Biochemist: The target is phosphoserine phosphatase from Burkholderiales: MTRLVLQAPDLDSERVAPILALARPQREEGVTETVLRLHGVADDEATRIAVRDTAFEMGIDAAFIPDEFLLSSWKALVMDMDSTMINIECIDEIAGMINRKAEVSEITESAMRGEIDFKESLRRRVALLEGTPVDALSRVYAERLQLNPGAERLIATVHAAGLKTLLVSGGFTFFTDRVRNRLQLTAAYSNTLAEADGHLTGKLVGDILDAEAKATHLRAFVAKYDAQPSQAIALGDGANDLKMMAAAGMGVAYHAKPVVRHTASQALNVSGLDGMLAWFDDVSA

The starting design is a 94-residue minibinder: GLEELMKKVDELNEDYEKVKDGGKEEKEKLKKKVRKVQDEALKILKENIDTISEKTFEFLIDLYDAGYDAVNAKTDRQLEFHMERMKKALKRYR

Predicted structure:
Amino acid sequence: MTRLVLQAPDLDSERVAPILALARPQREEGVTETVLRLHGVADDEATRIAVRDTAFEMGIDAAFIPDEFLLSSWKALVMDMDSTMINIECIDEIAGMINRKAEVSEITESAMRGEIDFKESLRRRVALLEGTPVDALSRVYAERLQLNPGAERLIATVHAAGLKTLLVSGGFTFFTDRVRNRLQLTAAYSNTLAEADGHLTGKLVGDILDAEAKATHLRAFVAKYDAQPSQAIALGDGANDLKMMAAAGMGVAYHAKPVVRHTASQALNVSGLDGMLAWFDDVSA
Amino acid sequence: GLEELMKKVDELNEDYEKVKDGGKEEKEKLKKKVRKVQDEALKILKENIDTISEKTFEFLIDLYDAGYDAVNAKTDRQLEFHMERMKKALKRYR
């Protein structure tokens, strides 16, 4: 059977009522002031879409979760970094340190207009960073980068449950290495900014880490720990996370683009990263 | 499939040119057609995500997101911008 988990910082009965009318639960369980479980819900595709659309409009996260859902049965959490585990897009903030943020934005807009593809967009944005002192990266880390809400609780909880943790990012090794160390993550992979004489060269080292590469890293990671992709949770916000989410047992969209939140298994649209912990029976509220 | 989706995008672009200077009701009818294109794009994406080429993957993503923004456009200028995104996504794919 399936249950529906609703959560929001300001969960109230008036905003929940339209969702109840759609889901038609057999039983309601108030887990906390911010988390409501609805048992014996309608679970056909049309109902799922209607519930998710309505909850989104009401500012409520809604997840359809199988009964008897245990965190301890999962083996890996695989995460994107920029705009997922951290609050920023690192390339934009580096550009800001050298007053080239507007130029980076124009390239992003050109890609949105369909004029250039993902890899070409990234190459051009990185090229604008040519000549940036490498200490600008340290300044971005120290002054701009913050973990998104609930990141620390999420990681501590999944580690306590025995999960291995992988950070895969279209961002840069300078930042993924530091986030990995700060959160004691099992592994991290990302793009490497080329440096010469204390300055960025405007080039990347090696191949660009794209959507297929993220999925490949997920598969290799779980295999290393004698697990299957179906035992991994994949967490991200962007289109380049979709292939790894599809490879995983559960894809989780975090404050994500529309196509991502509509494709992923579950979405967190208003809660912090630790909101996914409310889906598991063996995690204390 | 994909070829039928591409035809629907062509038809959508033609329909938009007919109604771009029209009233709100005509544009809401157009947005319903955009939503159908979005639904088909998402279906193809989800059913084929393991096997589609990177070029097709990017096309479906761009088309879906442009369509989403078009449906939610609050001004004629916003609608025009996002309809152009849909048109260019197809042109780039071809």

How does it sit?

Structural biologist: Its third helix lays Phe57, Ile61, Tyr64 and Tyr68 across a target surface running from Leu242 to Pro258, Val259 and His262. Ile49, in the preceding loop, rests beside them, while Lys88 and Arg92 of helix 4 meet the target from Arg113 to Asp117. Residues numbered above 94 are always the target's. All structures and outcomes here are computed, not measured.

Biochemist: Do glutamate in place of Leu42 and valine in place of Arg92 weaken or strengthen the grip?

Structural biologist: They weaken the predicted grip. Arg92 hydrogen-bonds to the Gly114 backbone and forms a salt bridge with Asp117; valine can do neither. Position 42, in helix 2, only grazes the target either way, so I suspect the lost arginine, though the mutations come together.

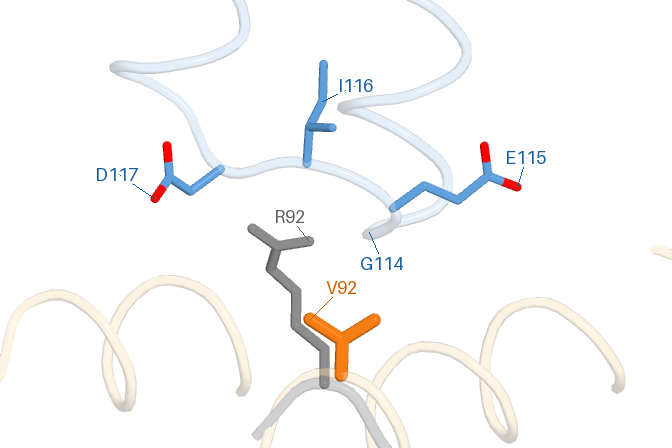
Valine in place of Arg92, with the old side chain gray, the new one orange and target residues Gly114 to Asp117 blue. Here and below, any dashes link polar atoms that lie close in one sampled model; only those that persist from model to model count as bonds in the text.

Biochemist: Is alanine in place of Ile49 a gain or a loss?

Structural biologist: A predicted loss. Isoleucine nestles against Leu242, Lys243 and Ala246, which alanine scarcely reaches. This patch seems to need more hydrophobic bulk than a methyl group.

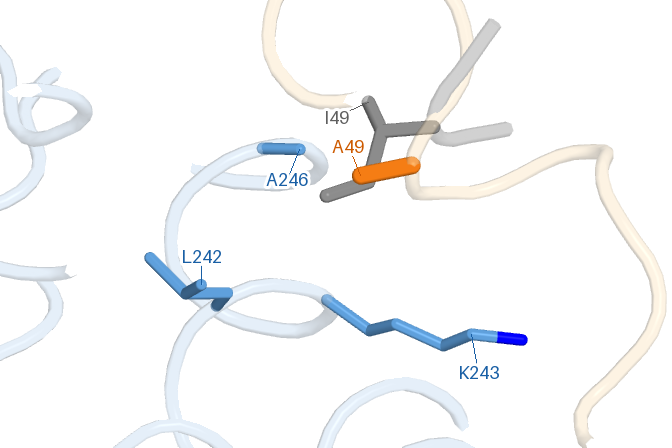
Alanine in place of Ile49, beside target Leu242, Lys243 and Ala246.

Biochemist: Does leucine in place of Asp50 reduce the hold?

Structural biologist: No, the modelled hold becomes firmer. The loop aspartate only brushes Ala246, whereas leucine lies against Lys243, Ala246 and Ala247. Two alanines and a lysine's hydrocarbon stem plausibly prefer a nonpolar neighbour. This variant becomes the incumbent, on which further mutations are made.

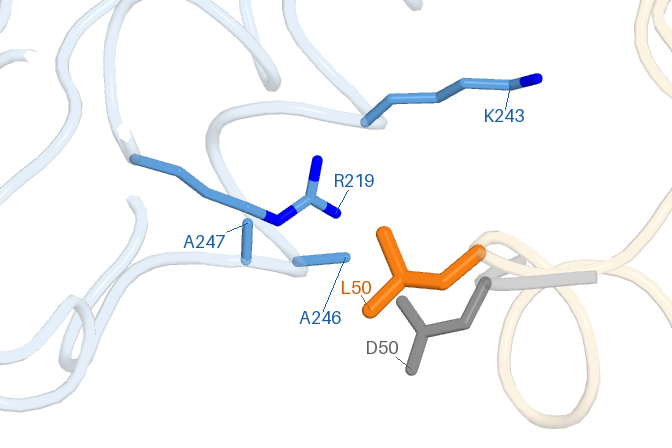
Leucine in place of Asp50, with target Arg219, Lys243, Ala246 and Ala247.

Biochemist: Is binding diminished with lysine in place of Arg35 and leucine in place of Ile49?

Structural biologist: No, predicted binding is about the same, so the incumbent stays. Position 35, in helix 2, makes no lasting contact with either side chain, and leucine covers Leu242 and Ala246 much as the equally sized isoleucine does.

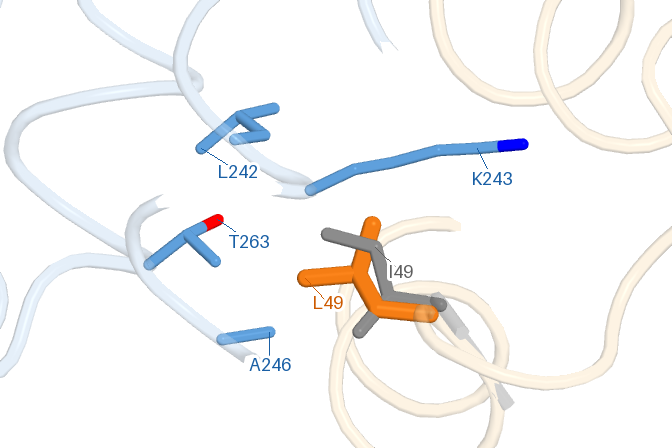
Leucine in place of Ile49, near target Leu242, Lys243, Ala246 and Thr263.

Biochemist: Do glutamate in place of Leu50 and phenylalanine in place of Tyr64 tighten or loosen the grip?

Structural biologist: They loosen it, by prediction. Glutamate gives up leucine's packing and returns a negative charge to the vicinity of Ala246. Phenylalanine stays against Pro258 and Val259 but cannot hydrogen-bond to His262. Either loss could contribute.

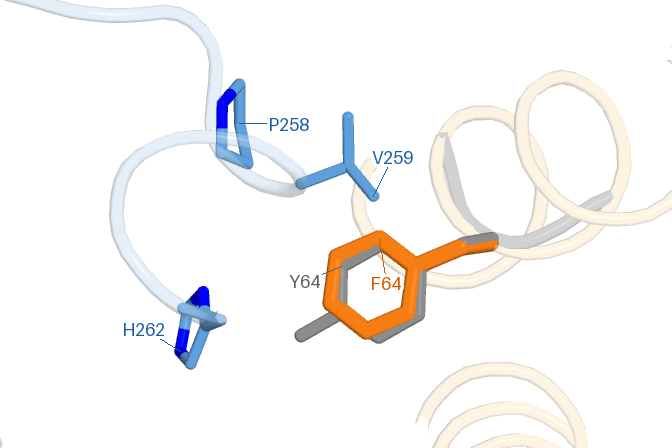
Phenylalanine in place of Tyr64, beside target Pro258, Val259 and His262.

Biochemist: Leucine in place of Tyr64, with glutamate in place of Arg92: gain or loss?

Structural biologist: A computed loss. Leucine keeps Val259 but gives up Pro258 and His262. Glutamate drops the Gly114 hydrogen bond and may be repelled by Asp117. The binder's Tyr68 also loses its bond to Arg261, so several causes are possible.

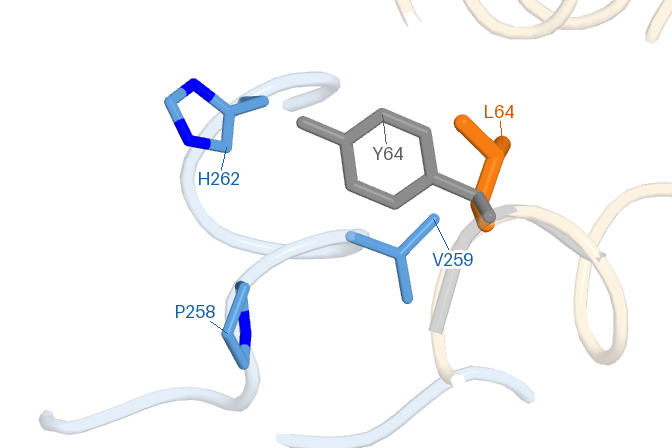
Leucine in place of Tyr64, with target Pro258, Val259 and His262.

Biochemist: Do asparagine in place of Phe57 and methionine in place of Arg92 reduce the hold?

Structural biologist: No, the predicted hold is essentially unaffected, and the incumbent remains. Asparagine gives up the ring's packing against Ala211, Leu242 and Lys243, and methionine touches Gly114 without bonding to it. Meanwhile Ile61 reaches Leu242 and Asp65 bonds to the Val259 backbone. That may compensate, but the contacts don't fully explain the tolerance.

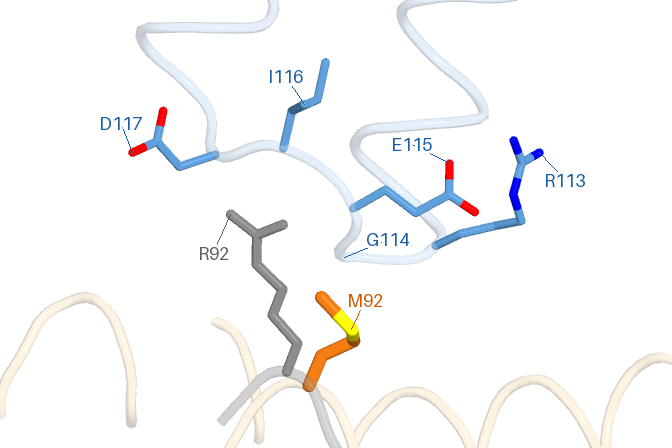
Methionine in place of Arg92, along target residues Arg113 to Asp117.

Biochemist: Is binding diminished with phenylalanine in place of both Ile49 and Leu50?

Structural biologist: Yes, predicted binding falls. The rings keep the old partners, and Phe49 adds Thr263, but Lys46 comes off Thr263 and Phe57 off Ala211. Perhaps two bulky rings disturb how their neighbours sit.

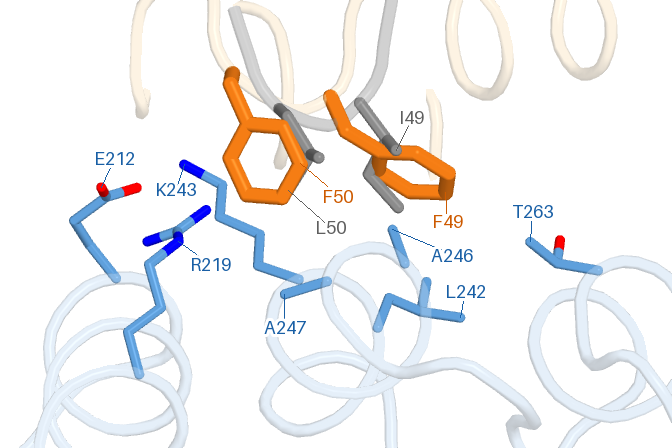
Phenylalanine in place of Ile49 and Leu50, near target Leu242, Lys243, Ala246, Ala247 and Thr263.

Biochemist: Do glutamine in place of Phe57 and methionine in place of Tyr68 weaken or strengthen the grip?

Structural biologist: They weaken the modelled grip. Glutamine only skims the surface the ring covers, while methionine keeps Pro258 but loses the hydrogen bond to Arg261. Since an earlier round tolerates an amide at 57, losing Tyr68 is the likelier cause.

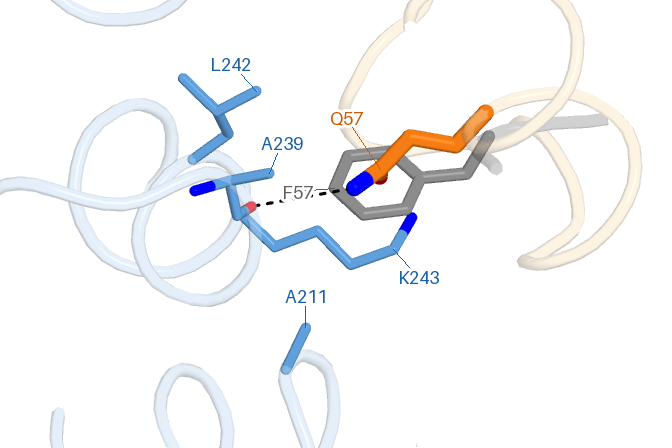
Glutamine in place of Phe57, with target Ala211, Ala239, Leu242 and Lys243.

Biochemist: Is alanine in place of Arg85 a gain or a loss?

Structural biologist: Seemingly neither; the prediction is a wash, and the incumbent stands. This helix 4 arginine only grazes Met112, and alanine lightly brushes Met112 and Arg113, so little changes at the interface.

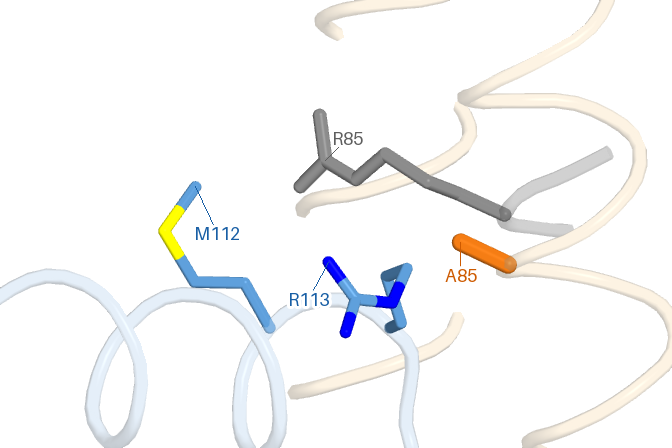
Alanine in place of Arg85, beside target Met112 and Arg113.

Biochemist: Does alanine in place of Arg85 reduce the hold when paired with asparagine in place of Lys88?

Structural biologist: No, the predicted hold becomes firmer, and both join the incumbent. Lys88's salt bridge with Glu115 gives way to an asparagine that bonds to the Arg113 backbone and rests on Gly114. Ala85 now settles against Arg113. Shorter side chains may let helix 4 fit more closely. As alanine alone is neutral, the benefit appears to need asparagine.

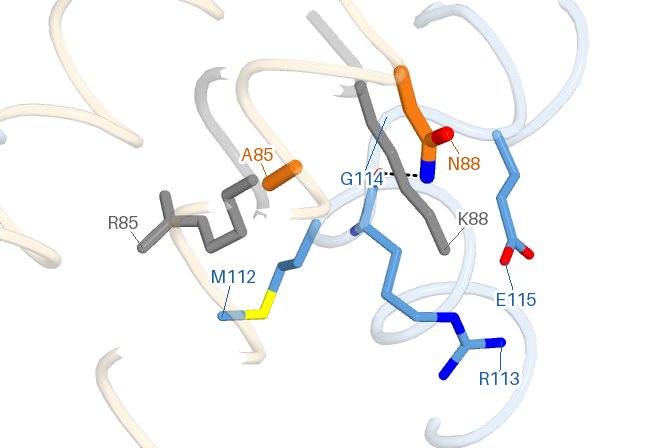
Asparagine in place of Lys88 and alanine in place of Arg85, along target residues Met112 to Glu115.

Biochemist: Is binding diminished with glutamine in place of Lys46 and phenylalanine in place of Asp65?

Structural biologist: Yes, computed binding is diminished. In helix 2, glutamine keeps lysine's contact with Thr263 and hydrogen-bonds to it and the His262 backbone. In helix 3, phenylalanine presses on Lys257 and Val259, where aspartate only grazes Val259. Those gains don't explain a decline, but Tyr68 loses its Arg261 bond, which may matter more.

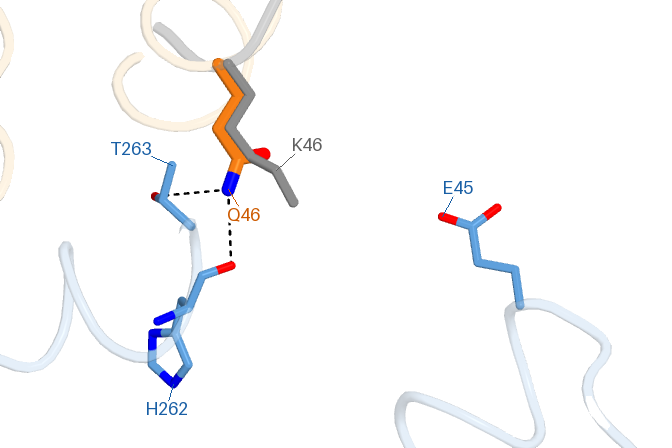
Glutamine in place of Lys46, near the target's Glu45, His262 and Thr263.

Biochemist: Do aspartate in place of Ser53 and threonine in place of Ile61 weaken or strengthen the grip?

Structural biologist: They strengthen the predicted grip, and both are carried forward. Loop position 53 hardly touches Lys243 either way, though aspartate could attract it electrostatically. Threonine keeps isoleucine's contacts with Ala239 and Val259. Nearby, Tyr64 gains packing against His262, and Asp65 meets Pro258 and bonds to the Val259 backbone. Helix 3 may sit better, but neither mutation can be credited alone.

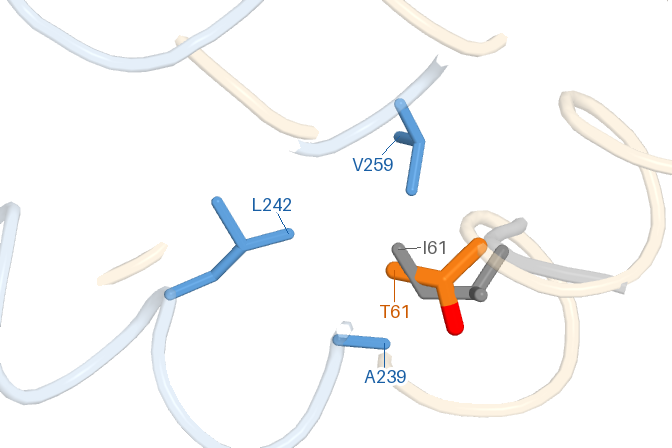
Threonine in place of Ile61, with target Ala239, Leu242 and Val259.

Biochemist: Phenylalanine in place of Tyr64, with isoleucine in place of Phe81: gain or loss?

Structural biologist: Neither, by prediction, so the incumbent stays. Phenylalanine loses the His262 hydrogen bond but retains the ring's packing. In helix 4, isoleucine largely gives up Phe81's contacts with Met112 and Arg113. Tyr64's hydroxyl looks dispensable, which points to glutamate at 50 as the problem in the earlier pairing.

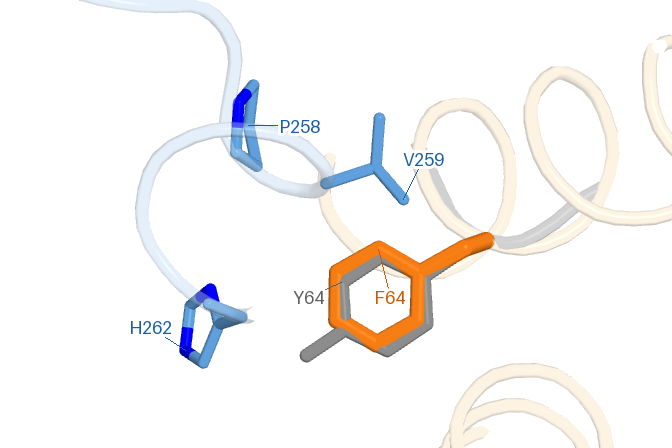
Phenylalanine in place of Tyr64, against target Pro258, Val259 and His262.

Biochemist: Which design comes out best overall?

Structural biologist: The one carrying Leu50, Asp53, Thr61, Ala85 and Asn88, whose predicted binding is far better than the start's, with a confidently modelled interface: GLEELMKKVDELNEDYEKVKDGGKEEKEKLKKKVRKVQDEALKILKENILTIDEKTFEFLTDLYDAGYDAVNAKTDRQLEFHMEAMKNALKRYR

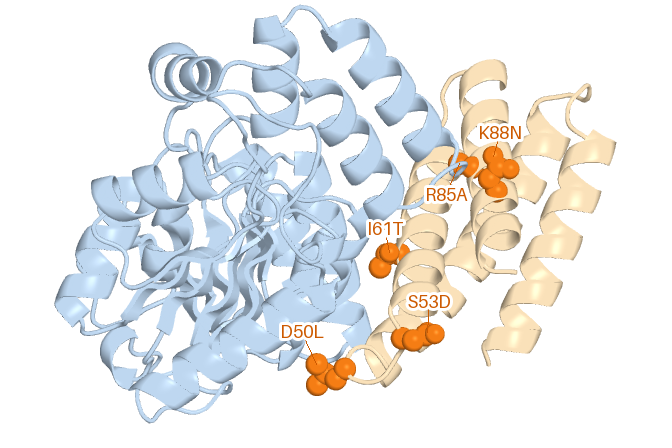
The final complex, with the target pale blue, the binder pale orange and side chains that differ from the start as orange spheres.

Biochemist: What does this target want from a binder?

Structural biologist: The predictions favor medium aliphatic side chains at binder positions 49 and 50, covering the target's Leu242, Lys243, Ala246 and Ala247. On helix 3, they favor an aromatic ring at 64 against Pro258, Val259 and His262, tyrosine at 68 bonding to Arg261, and aspartate at 65, with Thr61 and the loop's Asp53 as a pair. On helix 4, they favor small Ala85 with Asn88, which, like Arg92, bonds to the target's backbone. Phe57, Phe81 and Arg92 make contacts but appear replaceable in some combinations.

They argue against alanine at 49, acids at 50 and phenylalanine at both together. Valine or glutamate at 92 and anything that breaks Tyr68's bond to Arg261 also look unfavorable, though that evidence comes from paired mutations.